# An antibody Fv against a Mor transcription activator domain-containing protein

Target, a Mor transcription activator domain-containing protein: MNAYELLILNRNILQVMDGVSLDVGDVKYIPVYQDYVRLSQEGHKKTYIMQYLSDEYNIAERTIYRIIDKFSTTVNI

Starting Fv, numbered sequentially along each chain: VH: QVQLVQSGAELKKPGSSVKVSCKASGYIFTFMIMNWVKQAPGQGLEWIGRIAPSLDNIHYNQDFKDKATLTVDKSTNTAYMELSSLRSEDTAVYYCAREEAMRFADWGQGTLVTVSS VL: DIQMTQSPSTLSASVGDRVTITCKASENIERSLSWYQQKPGKAPKLLIYGASYLQTGVPSRFSGSGSGTDFTLTISSLQPDDFATYYCGQGLRGKSTFGQGTKVEVK

Every structure and binding outcome described here comes from computation, not from experiment.

## The heavy-chain loops and their light-chain neighbours

Assuming the binder acquires heavy-chain M102H, the complex is predicted to be less stable. In CDR-H3, M102 lies against target L39 and Y52, a surface well suited to a flexible, nonpolar side chain. Histidine is stiffer and more polar, which may be the trouble, but the candidate has no reliable pose to inspect. The starting design remains the parent sequence.

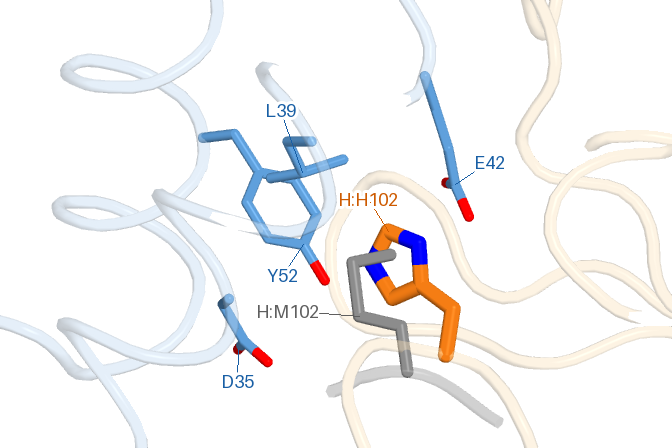
Heavy-chain M102H laid onto the parent's pose, with the old side chain gray, the new one orange, and target D35, L39, E42 and Y52 blue. Here and below, any dashes link polar atoms that lie close in one sampled model; a bond that most other predictions lack is treated as absent in the text.

If heavy-chain I33F goes ahead, the parent sequence is expected to be much the better binder. I33, in CDR-H1, rests on target P31 and Y57. Phenylalanine keeps the hydrophobic character, so its bulk or shape is the likelier problem, although this candidate cannot be placed with confidence either. Isoleucine stays.

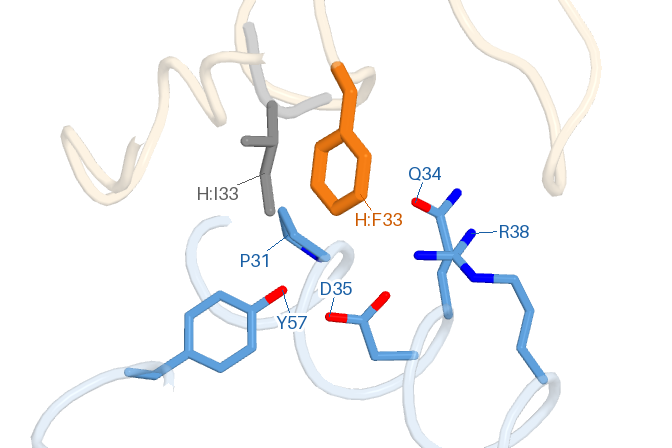
Heavy-chain I33F with target P31, Q34, D35, R38 and Y57.

Following light-chain Y49K, the Fv is predicted to bind far more weakly. Y49 is a framework residue whose ring lies against target R38. Lysine removes that flat surface and would bring a positive charge toward the arginine. With no dependable pose, we cannot tell which matters more, and tyrosine is kept.

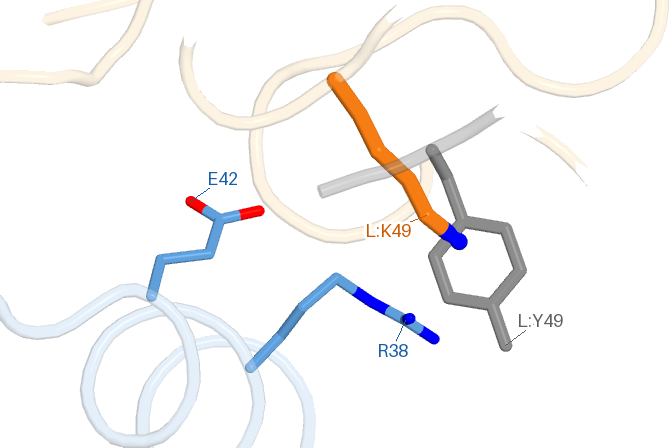
Light-chain Y49K with target R38 and E42.

Upon heavy-chain E99D, the modelled complex forms far less readily. E99, in CDR-H3, sits close to target D35, acid against acid. Aspartate preserves that mismatch while holding the charge nearer the loop's backbone. The pose becomes uncertain, so the contacts do not explain so large a loss. The replacement is dropped.

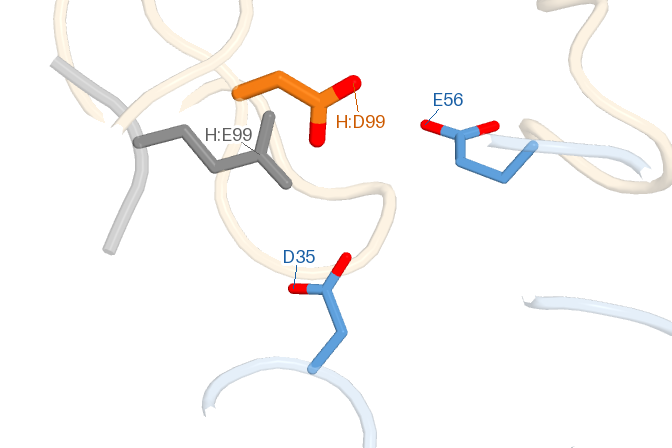
Heavy-chain E99D with target D35 and E56.

With light-chain E30K, the complex is predicted to be much less stable. E30, in CDR-L1, leans on target H44, in a loop that also carries K45. A positive charge may be unwelcome there, but the candidate gives no trustworthy arrangement to check this against. Glutamate stays.

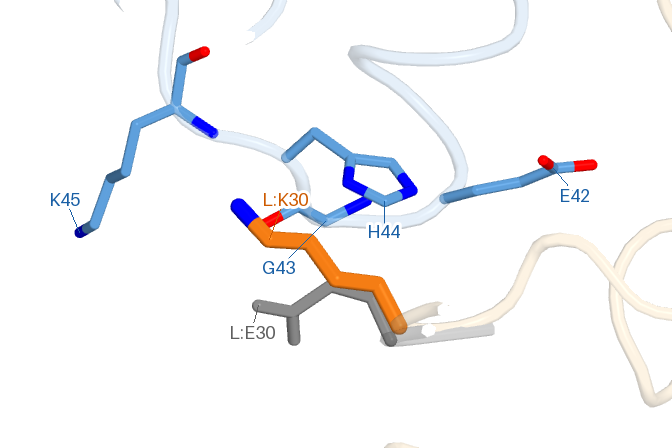
Light-chain E30K laid onto the parent's pose, with target E42, G43, H44 and K45.

If heavy-chain R103H is made, the parent sequence is expected to remain the far better binder. R103, in CDR-H3, lies near target R38, so removing its charge might seem helpful. Instead, no convincing pose emerges. The long, basic side chain may supply something that histidine cannot, and it is retained.

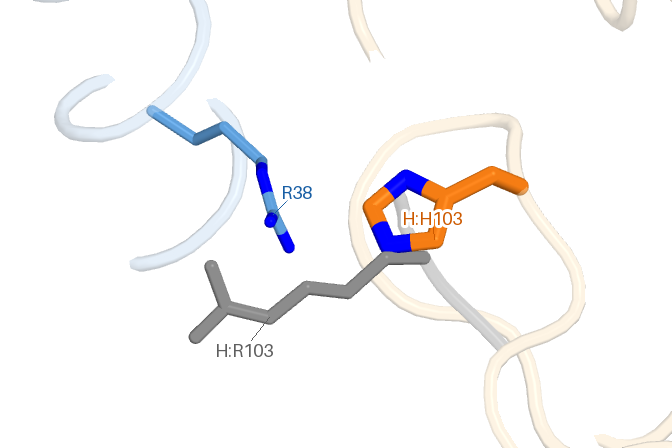
Heavy-chain R103H with target R38.

## The light-chain face

Following light-chain G91S, the Fv is predicted to bind far more strongly. In CDR-L3, glycine only grazes target Y52, and serine just brushes Y52 and E56. Elsewhere, heavy-chain R103 no longer sits close to the like charge of target R38. Such faint direct contacts hardly account for the gain, so I suspect that a small side chain steadies the loop or adjusts how the Fv sits. This candidate becomes the parent sequence.

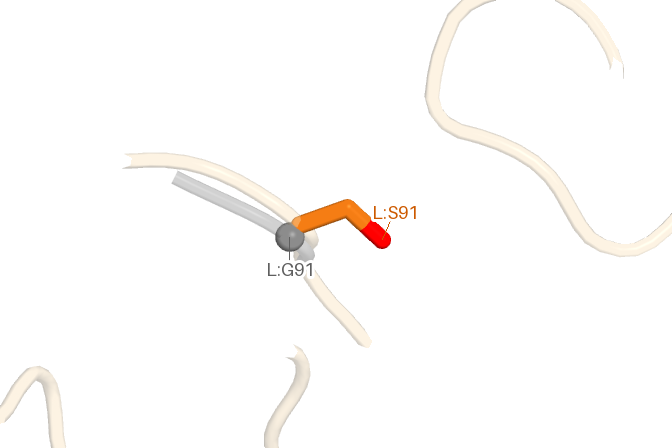
Light-chain G91S, with the earlier binder laid onto the candidate's pose and no target residue near enough to draw.

Upon light-chain S91F, the computed complex forms less readily. For all its size, phenylalanine only skims target Y52 and loses serine's slight touch on E56. Heavy-chain M102 gains packing on target Y48, but the backbone of heavy-chain A101 loses its hydrogen bond to target D35. The ring seems to disturb CDR-H3 without adding useful surface of its own, so serine stays.

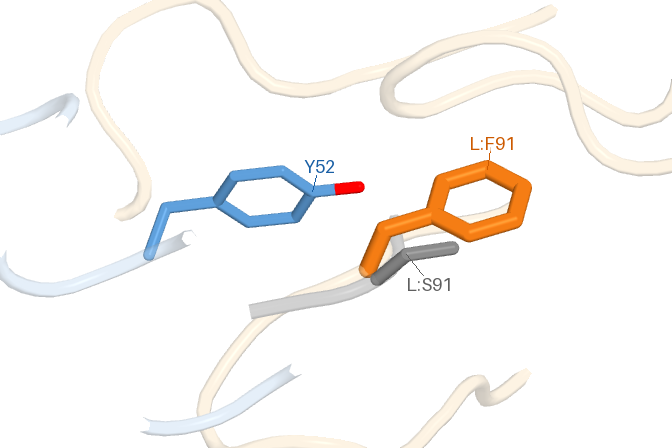
Light-chain S91F with target Y52.

Assuming the binder acquires light-chain Y49N, the complex is predicted to be far less stable. In the current parent, Y49 lies against target E42, whereas asparagine scarcely reaches target R38, and the Fv shifts. Heavy-chain F31, M32 and I33 pick up target V27, Q34 and P31, respectively, while heavy-chain I33, A52 and H59 let go of target E56, Y57 and D55. Since lysine also fares badly here, the aromatic ring probably helps seat the Fv. It is kept.

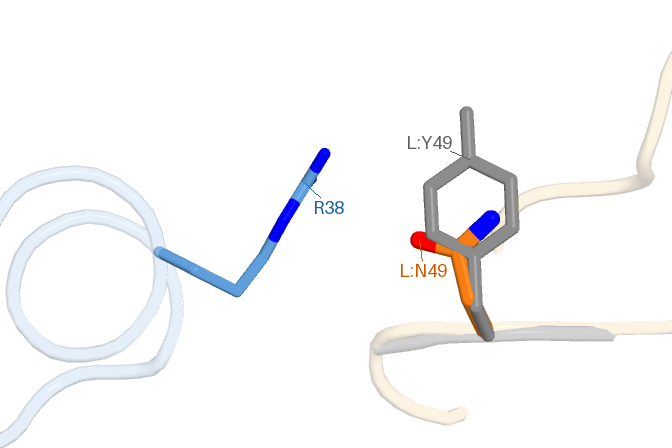
Light-chain Y49N, with the parent laid onto the candidate's pose and target R38 drawn.

If light-chain S32G goes ahead, the parent sequence is expected to be outperformed. By now this CDR-L1 serine makes only glancing contact with target H44. With glycine, the backbone hydrogen-bonds to target Y48. Light-chain R31 also settles against target H44, heavy-chain M102 against target Y48, and heavy-chain S54 against target P31. Removing the side chain probably lets the loop approach more closely. The candidate, light-chain S32G/G91S, is the new parent sequence.

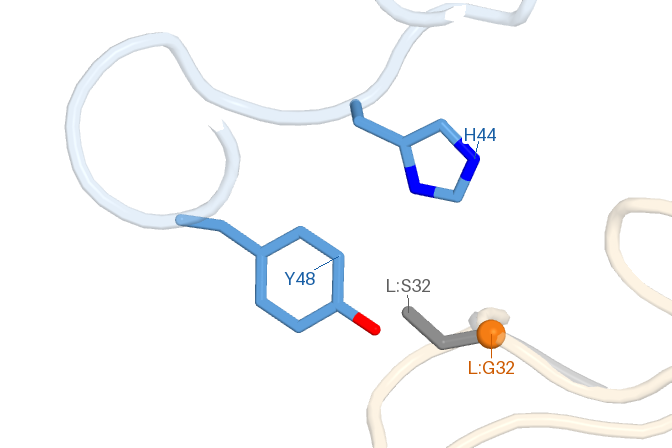
Light-chain S32G with target H44 and Y48.

## Around target D55 and E56

Following heavy-chain E99K, the Fv is predicted to bind more strongly. In the current pose, E99 hydrogen-bonds to target Y52 but lies close to the negative charge of target E56. Lysine trades that bond and the repulsion for a salt bridge with E56. Heavy-chain R50 gains a hydrogen bond to the same residue's backbone, and heavy-chain F31 gains packing on target P31.

There are costs: heavy-chain R98 comes near target R38, and heavy-chain I33, A52 and S54 lose some packing. Charge complementarity is the likely reason for the net gain, consistent with aspartate offering no help earlier. K99 joins the parent sequence.

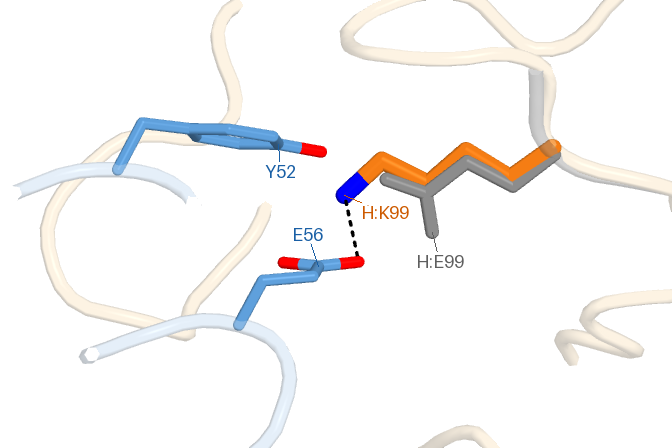
Heavy-chain E99K with target Y52 and E56.

Upon light-chain G94L, the modelled complex forms less readily. This CDR-L3 glycine just grazes target D55 and E56, while leucine presses against D55, an awkward partner for a hydrocarbon. Heavy-chain I33 and K99 gain packing around target E56, but heavy-chain R50 loses its own there, and heavy-chain S54 loses both packing and a hydrogen bond at target K28. The added bulk seems to unsettle CDR-H2, and glycine stays.

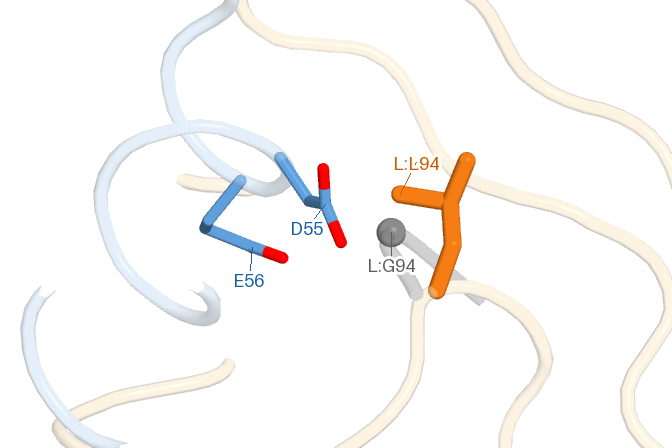
Light-chain G94L with target D55 and E56.

## The rim of the interface

With light-chain Y53P, the complex is predicted to be about as stable as before. Y53, in CDR-L2, lies against target E42 and hydrogen-bonds to its backbone, whereas proline makes no lasting contact. Those interactions apparently contribute little overall. With nothing gained, the parent sequence stands.

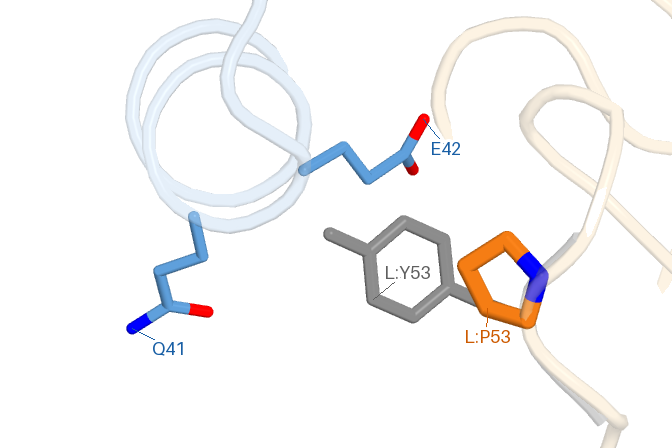
Light-chain Y53P with target Q41 and E42.

If heavy-chain A52V goes ahead, the parent sequence is expected to be roughly matched. The CDR-H2 alanine has no persistent target contact, and valine reaches target Y57. Heavy-chain I33 and L55 already cover that ring, which may be why more hydrophobic contact adds little. Alanine is kept.

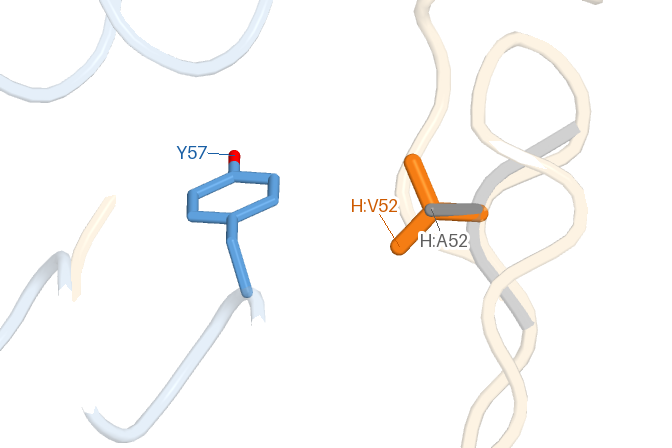
Heavy-chain A52V with target Y57.

Following heavy-chain R103K, the Fv is predicted to bind about as strongly as before. Arginine now forms a salt bridge with target E42 while lying near target R38. Lysine only brushes E42, giving up both the attraction and the repulsion, which may cancel. Histidine's poor showing hints that length or charge still matters, although it was tried in a different parent. Arginine stays.

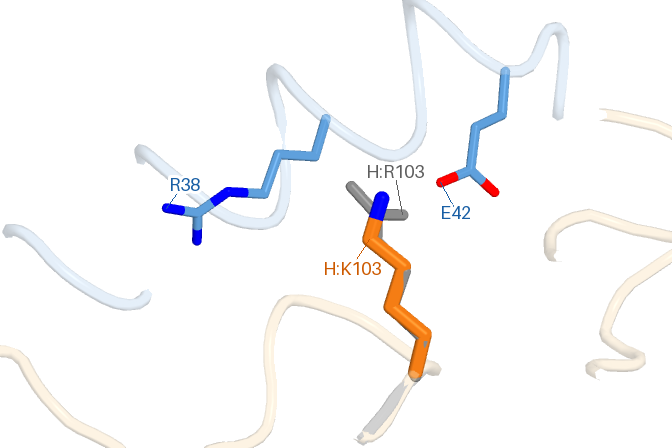
Heavy-chain R103K with target R38 and E42.

Upon light-chain Y53N, the computed complex forms about as readily. Asparagine retains only a light touch on target E42, without tyrosine's packing or hydrogen bond. Together with proline, this suggests a tolerant position. The parent sequence is unchanged.

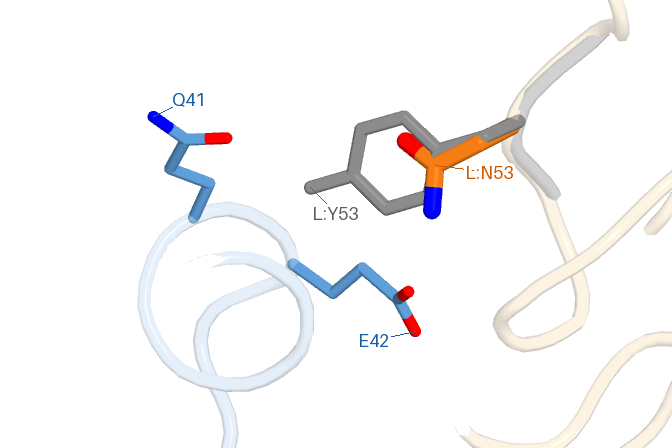
Light-chain Y53N with target Q41 and E42.

Assuming the binder acquires light-chain G32I, the complex is predicted to be less stable. In this parent, glycine lightly touches target H44 and Y48, and isoleucine packs against both. The heavy chain adjusts too: R50 gains a hydrogen bond to the backbone of target D55, K99 packs on target E56, and the backbone hydrogen bond to target Y52 passes from A101 to M102. Heavy-chain R98 and R103 also move away from target R38.

These changes look mostly favorable and do not explain the loss. Since glycine beats both serine and isoleucine, close approach or backbone freedom probably matters more here than side-chain contact. Glycine is retained.

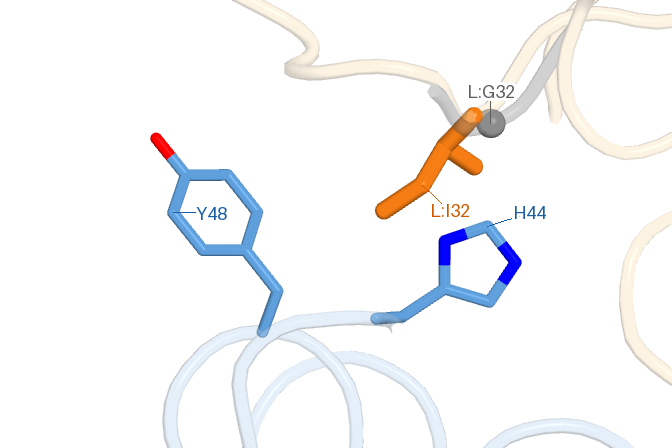
Light-chain G32I with target H44 and Y48.

## The interface as a whole

The best design combines heavy-chain E99K with light-chain S32G/G91S. It has a confidently modelled interface and is predicted to bind far better than the starting Fv.

Its sequence: VH: QVQLVQSGAELKKPGSSVKVSCKASGYIFTFMIMNWVKQAPGQGLEWIGRIAPSLDNIHYNQDFKDKATLTVDKSTNTAYMELSSLRSEDTAVYYCARKEAMRFADWGQGTLVTVSS VL: DIQMTQSPSTLSASVGDRVTITCKASENIERGLSWYQQKPGKAPKLLIYGASYLQTGVPSRFSGSGSGTDFTLTISSLQPDDFATYYCGQSLRGKSTFGQGTKVEVK

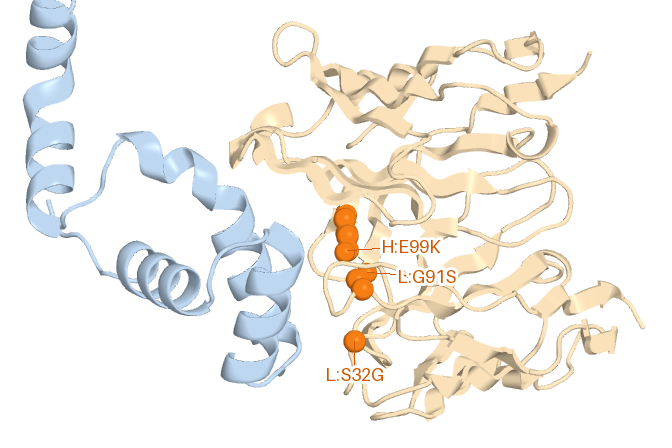
The final complex, with the target pale blue, the binder pale orange, and side chains that differ from the start as orange spheres.

The predictions favor nonpolar side chains of the right shape on the target's hydrophobic patches. Heavy-chain M102 covers target L39, Y48 and Y52, with light-chain L92 sharing the tyrosines. Heavy-chain F31 lies on target I30 and P31, and heavy-chain I33 and L55 on target Y57. Histidine at heavy-chain 102 and phenylalanine at heavy-chain 33 are disfavored.

They also favor positive charge at target E56, supplied by heavy-chain R50 and K99, while heavy-chain E100 pairs with target R38. Of these, only position 99 is tested, and lysine is preferred to an acid. Near target E42, the models favor tyrosine at light-chain 49 and arginine or lysine at heavy-chain 103, but accept proline or asparagine at light-chain 53. Light-chain 30, beside target Y48 in the final pose, is better left as glutamate than reversed to lysine.

Finally, the predictions favor small residues in the light-chain loops: glycine at 32 and 94, and serine at 91. Bulky side chains at these positions are best avoided, because each one tried weakens predicted binding, even when it adds contact with the target.